# Designing an antibody Fv against a Methylobacterium DUF4476 protein

The target is a DUF4476 domain-containing protein from Methylobacterium, and the sequence used here may be just one domain of it.

Target sequence: MAHYIKVVDGVVAVEQGGPDHLSKEEICGADAMQFVKAPPAVQAGFVQQSDGSFAPPPPPPAVANPTITSKADLFRRCTDQEAEAIEAALAAQPVRKRRLFETAQYISSDDPDFADLRAAAVKMFGADRAGELLAAS

The site is mostly helical, spanning parts of target Asp80 to Ala92 and Val122 to Asp128. The binder is an antibody Fv whose VH and VL chains are each numbered sequentially.

Starting design: VH: QVQLQQSGAELVKPGASVKLSCKASGYTFTNFDMYWVKQRPGQGLEWIGEIIPANGDTNFNEKFKSKATLTVDKSSSTAYMQLSSLTSEDSAVYYCTRFGLQMYWGQGTLVTVSA VL: DIQMTQSPASLSVSVGETVTITCRASENVRKLLAWYQQKQGKSPQLLVYAAKYLKDGVPSRFSGSGSGTQYSLKINSLQSEDFGSYYCQHFLQLPVTFGGGTKLEIK

In silico complex, binder last:
């Protein structure tokens, strides 16, 4: 069995097969010039490697779920000095971001409106302690 | 207890380079940023820059960007600052400081540039 | 860059007096300001962070205050161990900058 593939942008777009006695043109038709012979294990969707071989596409990267922290639990976890430092850092934020923080019941780790405040917490308290304060609740 | 132990005094000639070290203990090295500060005799304090030990990223005072190079060795919990093309203006005490809500300072390293 | 201007540059005082050191920022630093004490031959030591909060172990005779562009460090009832140099520093943005210092000397 002859096996042919058509590669588009480094990806196997089409595969064709047929008996060995048939020509490439008889198997692939008018577009035969766009096909090359390949092992039968090479399938549509395979990605061309730097060495010229074909491999299955990598699995999609895992999507991490955001960490959700209740604002009440954030402040329950703080010492009084940590809470006051958060207030100082919040006072440095633009009015819109301060208002969003003040009205929020929860803080999501992927919310860009809290990114600067999270960064300030990491710098003030260190990465482990900031992680403890902002852990899921 | 947080401690920052800096390398000993350096007496060097103009045009040379020097590499200063700052060994951290008493905390998780990668959790906090490291700052470097210059103090010339009888003068004030200047922030040179920072390094983030977790990933090696740096930010510099523009005044020192071509003068100083900051690196870390995570396995030994040690921060380094290299000063290049030394001149008499580089004669100073250099401090490492661990940035955070409570700042901690090394004891300082005196660098003297003399012909 | 944010400039920090300290006054006075030096001060000669007696034990028991009350001293105020001021620091002016060229821009609003939003209370992200620290005060340091440096004794002769020693590294700087944090006294006050975020304009008004004392580091643990700092005597209550020290107090910080201020907002916007004007900040003060006050030392009530000066003690002999308080002589040395004092610096303010903002950490609102990079580069962080220090005041020029205030040298506190025995009269």
């Amino acid at each position: 069995m002859a096996h042919y593939i058509k590669v588009v942008d480094g990806v196997v777009a089409v595969e064709q097969g047929g008996p060995d006695h048939l020509s490439k043109e008889e198997i692939c038709g008018a577009d035969a010039m766009q096909f090359v012979k390949a092992p039968p294990a090479v399938q549509a969707g395979f990605v061309q490697q730097s060495d010229g071989s074909f491999a299955p596409p990598p699995p999609p990267p895992a999507v991490a779920n955001p960490t959700i922290t209740s604002k009440a639990d954030l402040f329950r976890r703080c010492t009084d000095q940590e809470a006051e430092a958060i207030e100082a850092a919040l006072a440095a934020q633009p009015v819109r971001k301060r208002r969003l923080f003040e009205t929020a019941q929860y803080i999501s780790s992927d919310d860009p409106d809290f990114a600067d405040l999270r960064a300030a917490a990491v710098k003030m308290f260190g990465a482990d302690r900031a992680g403890e304060l902002l852990a899921a609740s | 207890q947080v401690q920052l132990q800096q390398s000993g005094a350096e007496l060097v000639k103009p045009g040379a380079s020097v590499k200063l070290s700052c060994k951290a203990s008493g905390y998780t090295f990668t959790n906090f940023d490291m700052y470097w500060v210059k103090q010339r005799p009888g003068q004030g304090l200047e922030w040179i820059g920072e390094i983030i030990p977790a990933n090696g990223d740096t930010n510099f005072n523009e005044k020192f960007k071509s003068k100083a190079t900051l690196t870390v060795d995570k396995s030994s919990s040690t921060a380094y600052m290299q000063l290049s093309s030394l001149t008499s203006e580089d004669s100073a005490v250099y401090y490492c400081t661990r940035f955070g809500l409570q700042m901690y300072w090394g004891q300082g390293t005196l660098v003297t540039v003399s012909a | 860059d944010i400039q920090m201007t300290q006054s006075p540059a030096s001060l000669s005082v007696s034990v028991g007096e009350t001293v105020t050191i001021t620091c002016r920022a060229s821009e609003n630093v939003r209370k992200l300001l620290a005060w340091y004490q440096q004794k002769q031959g020693k590294s700087p030591q944090l006294l006050v962070y975020a304009a008004k909060y004392l580091k643990d172990g700092v005597p209550s005779r020290f107090s910080g205050s201020g907002s916007g562009t004007q900040y003060s460090l006050k030392i009530n009832s000066l003690q002999s161990e308080d002589f040395g140099s004092y610096y303010c520093q903002h950490f609102l943005q990079l580069p962080v900058t220090f005041g020029g210092g205030t040298k506190l000397e025995i009269k």

All structures and shifts in binding below are computed predictions, not measurements. Each design is compared with the baseline, the best design so far, which at first is the starting Fv.

## Design 1: VH Asn31Ala, VH Phe99Ile and VL Tyr53Glu

Are these changes likely to harm binding?

Result: Yes, they are predicted to be very harmful. In the baseline, VH Asn31 (CDR-H1) hydrogen-bonds to target Asp128 and, backbone to backbone, to Ala127. VH Phe99 (CDR-H3) rests against target Lys123, and VL Tyr53 (CDR-L2) against target Glu84. The variant has no reliable pose. A glutamate might repel Glu84, but no single change can be blamed.

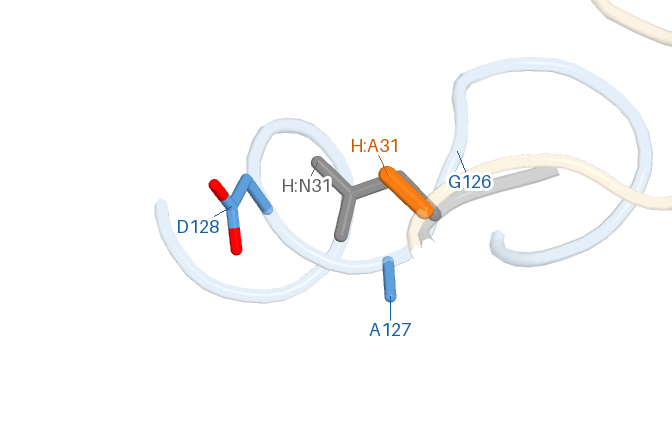
VH Asn31Ala is overlaid on the baseline pose near target Gly126, Ala127 and Asp128, with the old side chain gray, the new one orange and the target blue. Only one of the repeated predictions is pictured each time, with dashes for its possible hydrogen bonds; the text counts only contacts that most of the models share.

## Design 2: VH Asn31Ile, VL Tyr49Asn and VL Tyr53Ala

Is predicted binding gained or reduced with these changes?

Result: Greatly reduced. Isoleucine cannot make the side-chain hydrogen bond of VH Asn31. VL also loses the ring beside target Glu84 and the framework Tyr49, which grazes target Gln81. The model cannot place this variant confidently, and the effects cannot be separated.

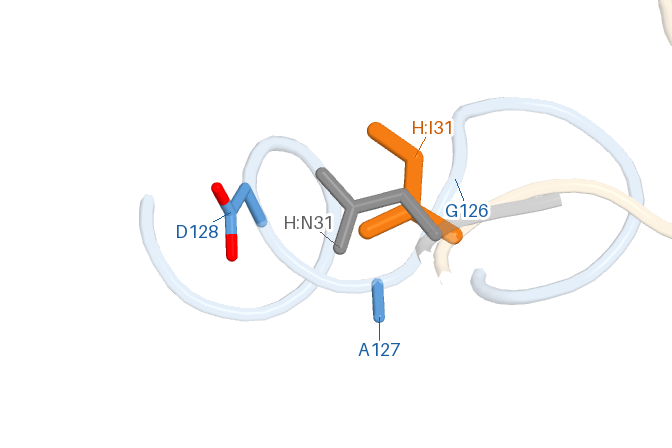
VH Asn31Ile is overlaid on the baseline pose near target Gly126, Ala127 and Asp128.

## Design 3: VH Asp33Tyr

Compared with the baseline, does this version have improved predicted binding?

Result: No, it is about on a par. This CDR-H1 position trades a salt bridge with target Lys123 for packing against it, while nearby VH Tyr35 begins to touch and hydrogen-bond to that lysine. Lysine offers both a charged tip and a hydrocarbon stem, so the new contacts may offset the lost one. The baseline stays.

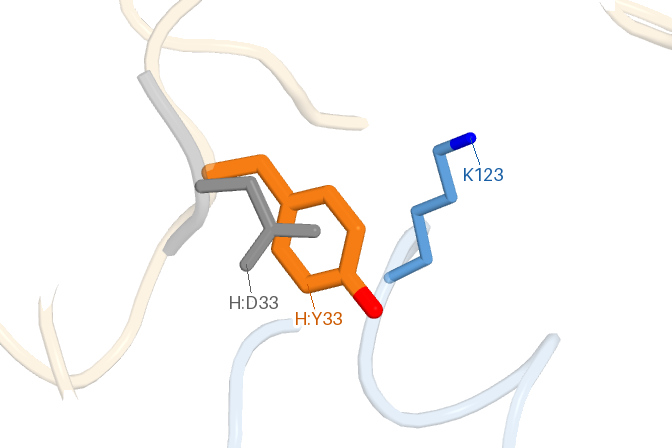
VH Asp33Tyr is shown with target Lys123.

## Design 4: VL Leu94Asp

Is this change likely to harm binding?

Result: No, it is likely beneficial. The CDR-L3 leucine has no lasting contact with the target. Aspartate only brushes target Lys123, and VH Tyr35 gains a hydrogen bond to the same residue. Negative charge near the lysine plausibly helps even without close contact. This design becomes the baseline.

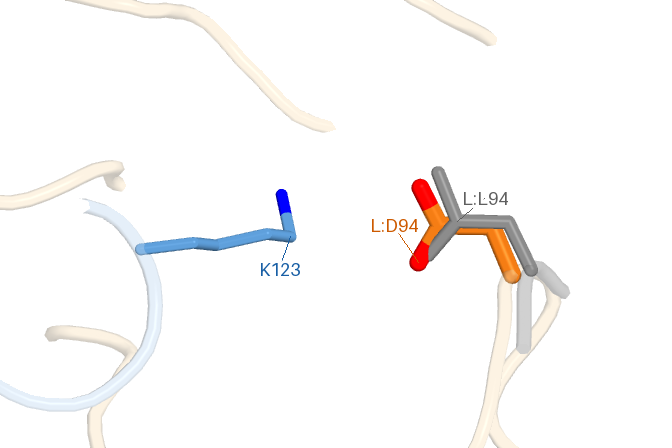
VL Leu94Asp is shown near target Lys123, with the old binder overlaid on the new pose.

## Design 5: VH Glu50Ile

Is predicted binding gained or reduced with this change?

Result: Reduced. Glu50 in CDR-H2 forms a salt bridge with target Lys123, whereas isoleucine makes no consistent contact. Losing a charge partner with nothing in return probably explains the decline.

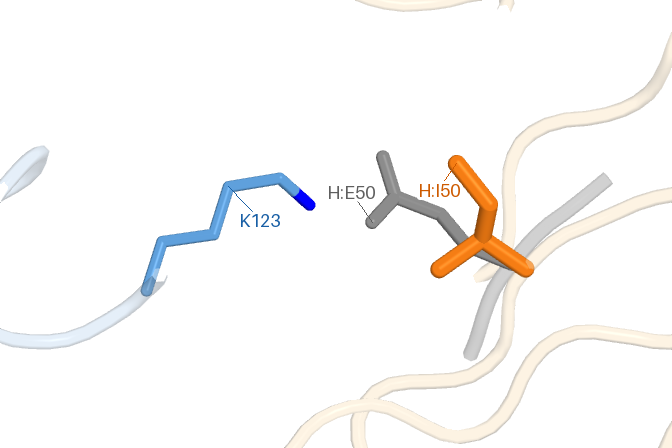
VH Glu50Ile is shown with target Lys123.

## Design 6: VL Leu32Trp

Does this version improve on the baseline's predicted binding?

Result: No, it declines. The CDR-L1 leucine lies against target Ala88, and tryptophan reaches Ala89 and Met124 as well. However, VL Arg30 loses contact with target Ala88, and VH Tyr35 loses its hydrogen bond to target Lys123. The bulky ring may be unsettling the surrounding fit.

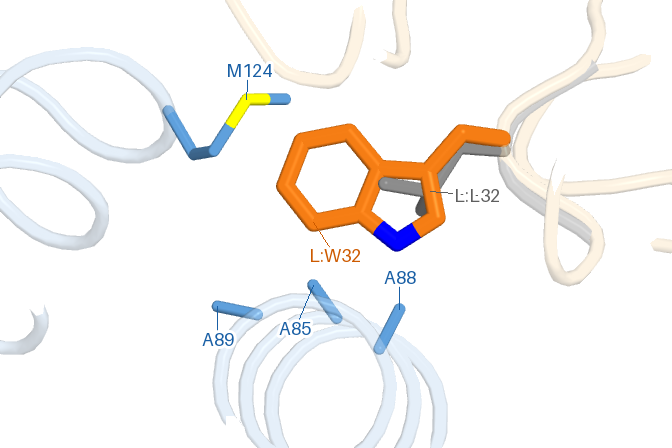
VL Leu32Trp is shown with target Ala85, Ala88, Ala89 and Met124.

## Design 7: VL Tyr49Lys

Is this change likely to harm binding?

Result: Yes, it is likely harmful. The framework tyrosine now packs against target Gln81. Lysine keeps that contact and adds a hydrogen bond, while VH Leu101 gains contact with target Phe125. These contacts do not explain the loss, though a flexible, charged chain may fill the space less well than a ring.

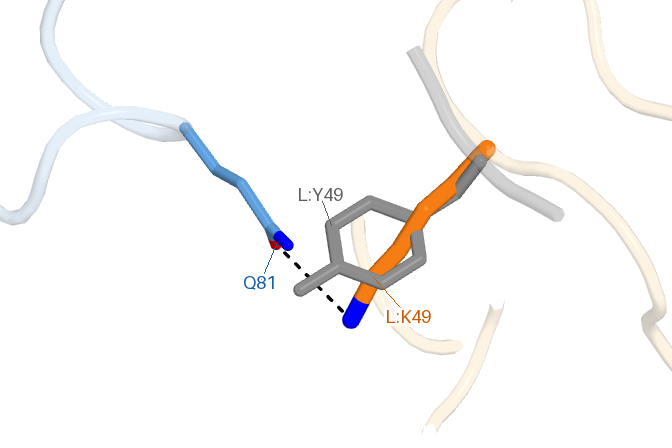
VL Tyr49Lys is shown with target Gln81.

## Design 8: VL Leu32Phe

Is predicted binding gained or reduced with this change?

Result: Reduced. Like tryptophan, phenylalanine extends the contact from target Ala88 to Ala89 and Met124, and VL Arg30 again loses touch with Ala88. Together, the two aromatic variants suggest that leucine's smaller size suits this spot.

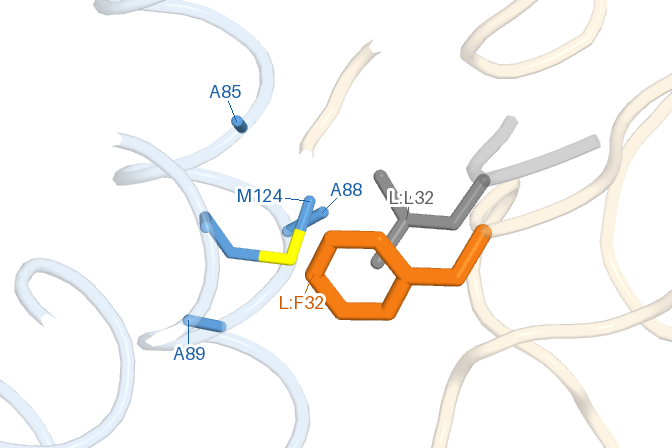
VL Leu32Phe is shown with target Ala85, Ala88, Ala89 and Met124.

## Design 9: VH Asn31Asp, VH Phe32Met and VH Phe99His

Is this version predicted to bind better than the baseline?

Result: No, far worse. Aspartate would put negative charge beside target Asp128. The other changes replace phenylalanines, with VH Phe32 covering target Phe125 and Gly126, and VH Phe99 covering target Lys123 and Met124. No dependable pose emerges, so repulsion and lost packing remain only possible causes.

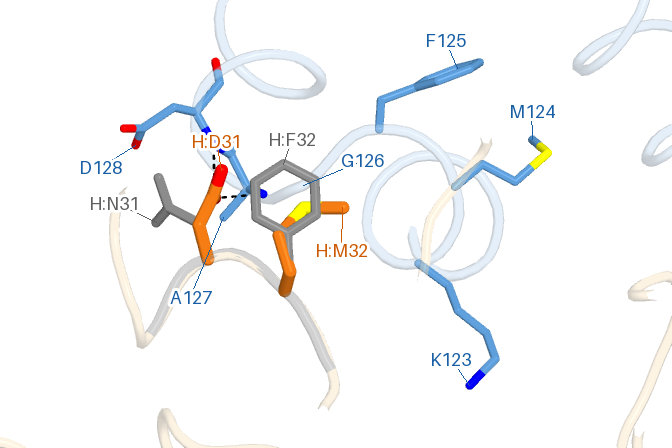
VH Asn31Asp and VH Phe32Met are shown with target Lys123 through Asp128.

## Design 10: VH Asp33Asn, VH Leu101Thr and VL Tyr53His

Are these changes likely to harm binding?

Result: Yes, the predicted harm is large. VH Asp33 loses the charge that pairs with target Lys123. VH Leu101, which touches target Gln81 and shares a backbone hydrogen bond with Met124, becomes smaller and more polar. VL Tyr53 gives up a side chain that touches target Gln81 and hydrogen-bonds to Glu84. The new pose is too uncertain to interpret, and any of these could contribute.

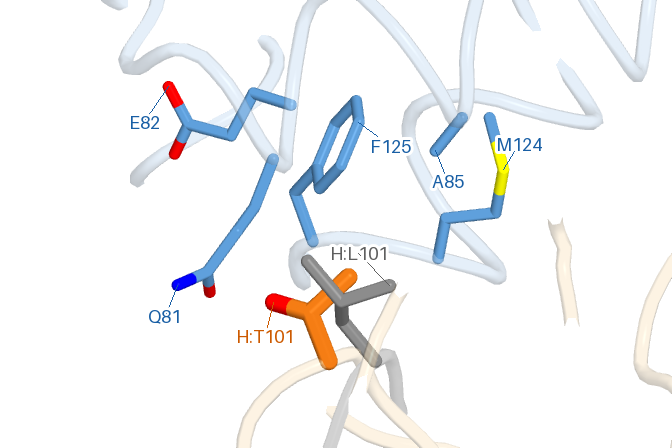
VH Leu101Thr is shown with target Gln81, Glu82, Ala85, Met124 and Phe125.

## Design 11: VL Asp94Arg

Is predicted binding gained or reduced with this change?

Result: Sharply reduced. A long, positive side chain replaces the aspartate lying near target Lys123, and the complex can no longer be modelled with confidence. Charge repulsion would fit the predicted order here: aspartate best, then leucine, then arginine.

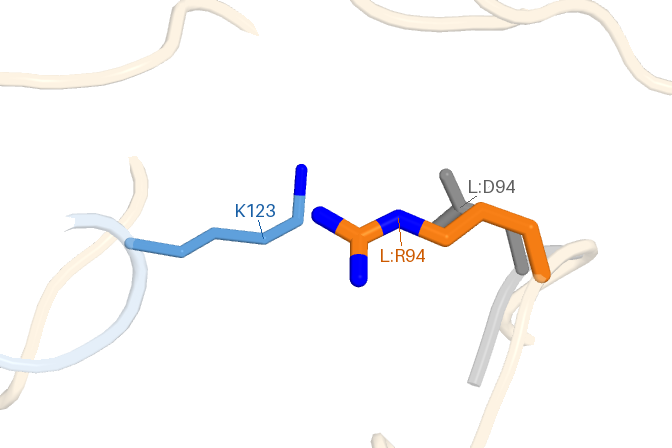
VL Asp94Arg is overlaid on the baseline pose near target Lys123.

## Design 12: VH Asn31Lys

Compared with the baseline, does this version have improved predicted binding?

Result: No, it declines steeply. Lysine keeps the backbone hydrogen bond to target Ala127 and the packing against Ala127 and Asp128. It exchanges the hydrogen bond to Asp128 for a salt bridge, and VH Tyr35 gains packing against target Lys123. These favorable-looking contacts leave the drop unexplained.

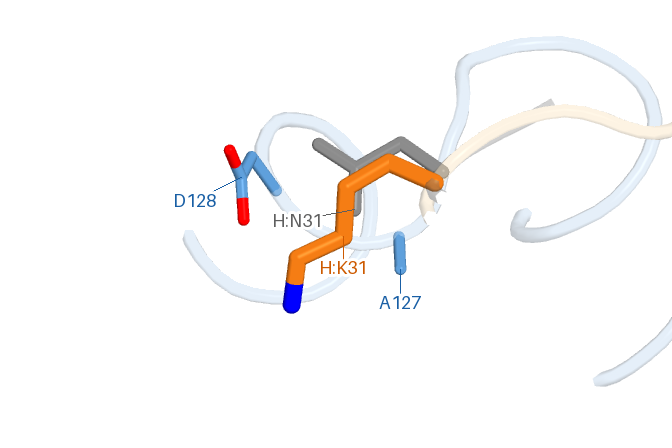
VH Asn31Lys is shown with target Ala127 and Asp128.

## Design 13: VL Arg30Tyr

Is this change likely to harm binding?

Result: No, it is predicted to help. The CDR-L1 arginine lies against target Ala88 and Ala91, and tyrosine covers Ala92 too. Alanines form a low, nonpolar helix face that probably suits a flat ring better than a charged chain. This design becomes the baseline, carrying VL Asp94 with it.

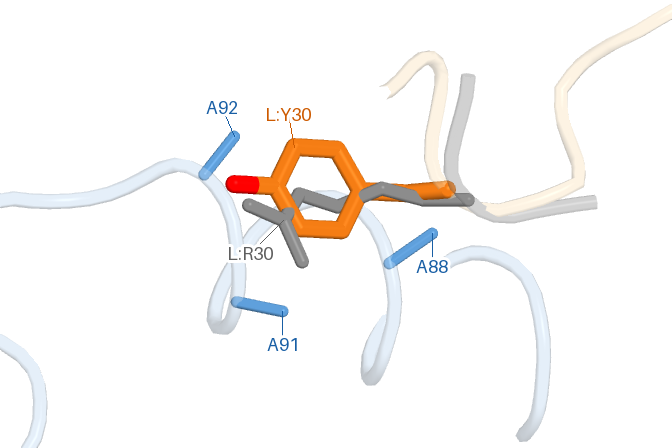
VL Arg30Tyr is shown with target Ala88, Ala91 and Ala92.

## Design 14: VH Asp33Tyr, VH Tyr35Phe and VL Phe91Tyr

Is predicted binding gained or reduced with these changes?

Result: Gained. VH positions 33 and 35 give up a salt bridge and a hydrogen bond to target Lys123, and both rings pack against it instead. VL position 91 in CDR-L3, previously without steady contact, now meets target Met124, and VH Phe99 and Leu101 also gain packing there.

Closer enclosure of Lys123 and Met124 may explain the gain. VH Asp33Tyr alone was about neutral on an earlier baseline, so the credit belongs to the combination, which becomes the new baseline.

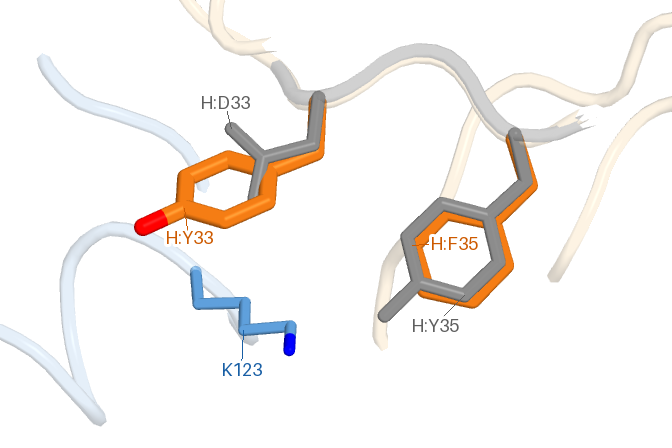
VH Asp33Tyr and VH Tyr35Phe are shown with target Lys123.

## Design 15: VH Asn31Tyr

Does this version improve on the baseline's predicted binding?

Result: No, it falls far short. Tyrosine keeps the backbone bond and local packing but loses the hydrogen bond to target Asp128. VH Leu101 shifts from target Gln81 to Phe125, VH Phe32 loses target Phe125, and VL Leu32 loses target Ala85. Since lysine also fares badly here, the position may need asparagine's compact, neutral shape.

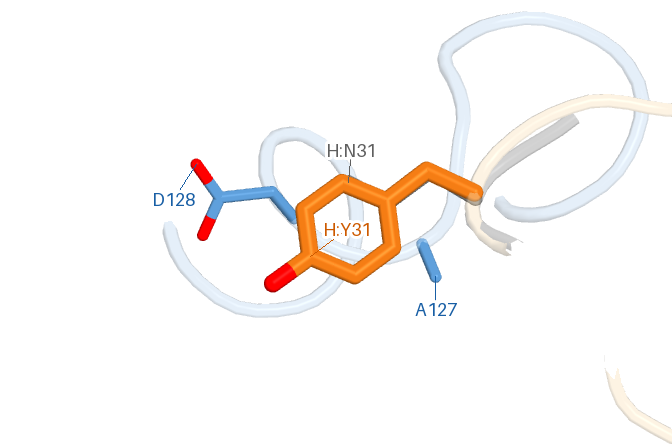
VH Asn31Tyr is shown with target Ala127 and Asp128.

## The overall best design

Design 14 is the best, with a confidently modelled interface and far better predicted binding than the start. It carries VH Asp33Tyr and Tyr35Phe, and VL Arg30Tyr, Phe91Tyr and Leu94Asp.

Final design: VH: QVQLQQSGAELVKPGASVKLSCKASGYTFTNFYMFWVKQRPGQGLEWIGEIIPANGDTNFNEKFKSKATLTVDKSSSTAYMQLSSLTSEDSAVYYCTRFGLQMYWGQGTLVTVSA VL: DIQMTQSPASLSVSVGETVTITCRASENVYKLLAWYQQKQGKSPQLLVYAAKYLKDGVPSRFSGSGSGTQYSLKINSLQSEDFGSYYCQHYLQDPVTFGGGTKLEIK

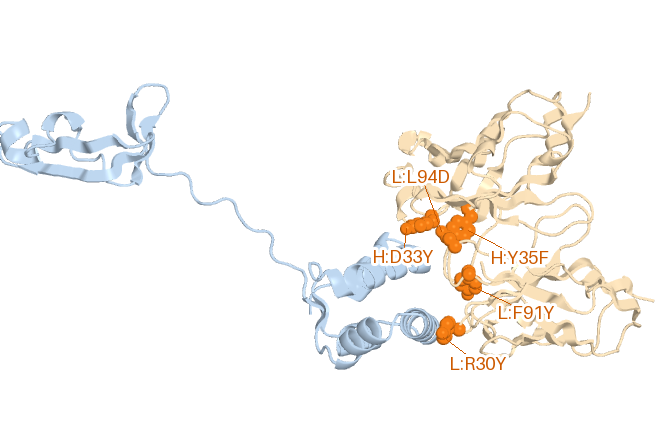
The whole final complex is shown with the target pale blue, the binder pale orange and the side chains that differ from the start as orange spheres.

## What this target wants from a binder

The predictions favor surrounding target Lys123 with both acids and rings. In the final model, VH Glu50 and VL Asp94 form salt bridges with it, while VH Tyr33, Phe35 and Phe99 pack against it. Neighboring target Met124 is covered by VL Tyr91, VH Phe99 and VH Leu101, which also hydrogen-bonds to its backbone.

On the target's alanine-rich helix, they favor tyrosine at VL 30, leucine at VL 32 and tyrosine at VL 49, beside target Gln81. At target Ala127 and Asp128, they favor the small, neutral VH Asn31. VL Lys52 and Tyr53 engage target Glu84, and VH Phe32 covers target Phe125, though none is tested alone.

The predictions argue against removing the acid at VH 50, placing arginine at VL 94, enlarging VL 32 to an aromatic, putting lysine at VL 49, or putting lysine or tyrosine at VH 31. Several of these variants add contacts yet lose predicted binding, so a new contact must be judged by how the whole design fares.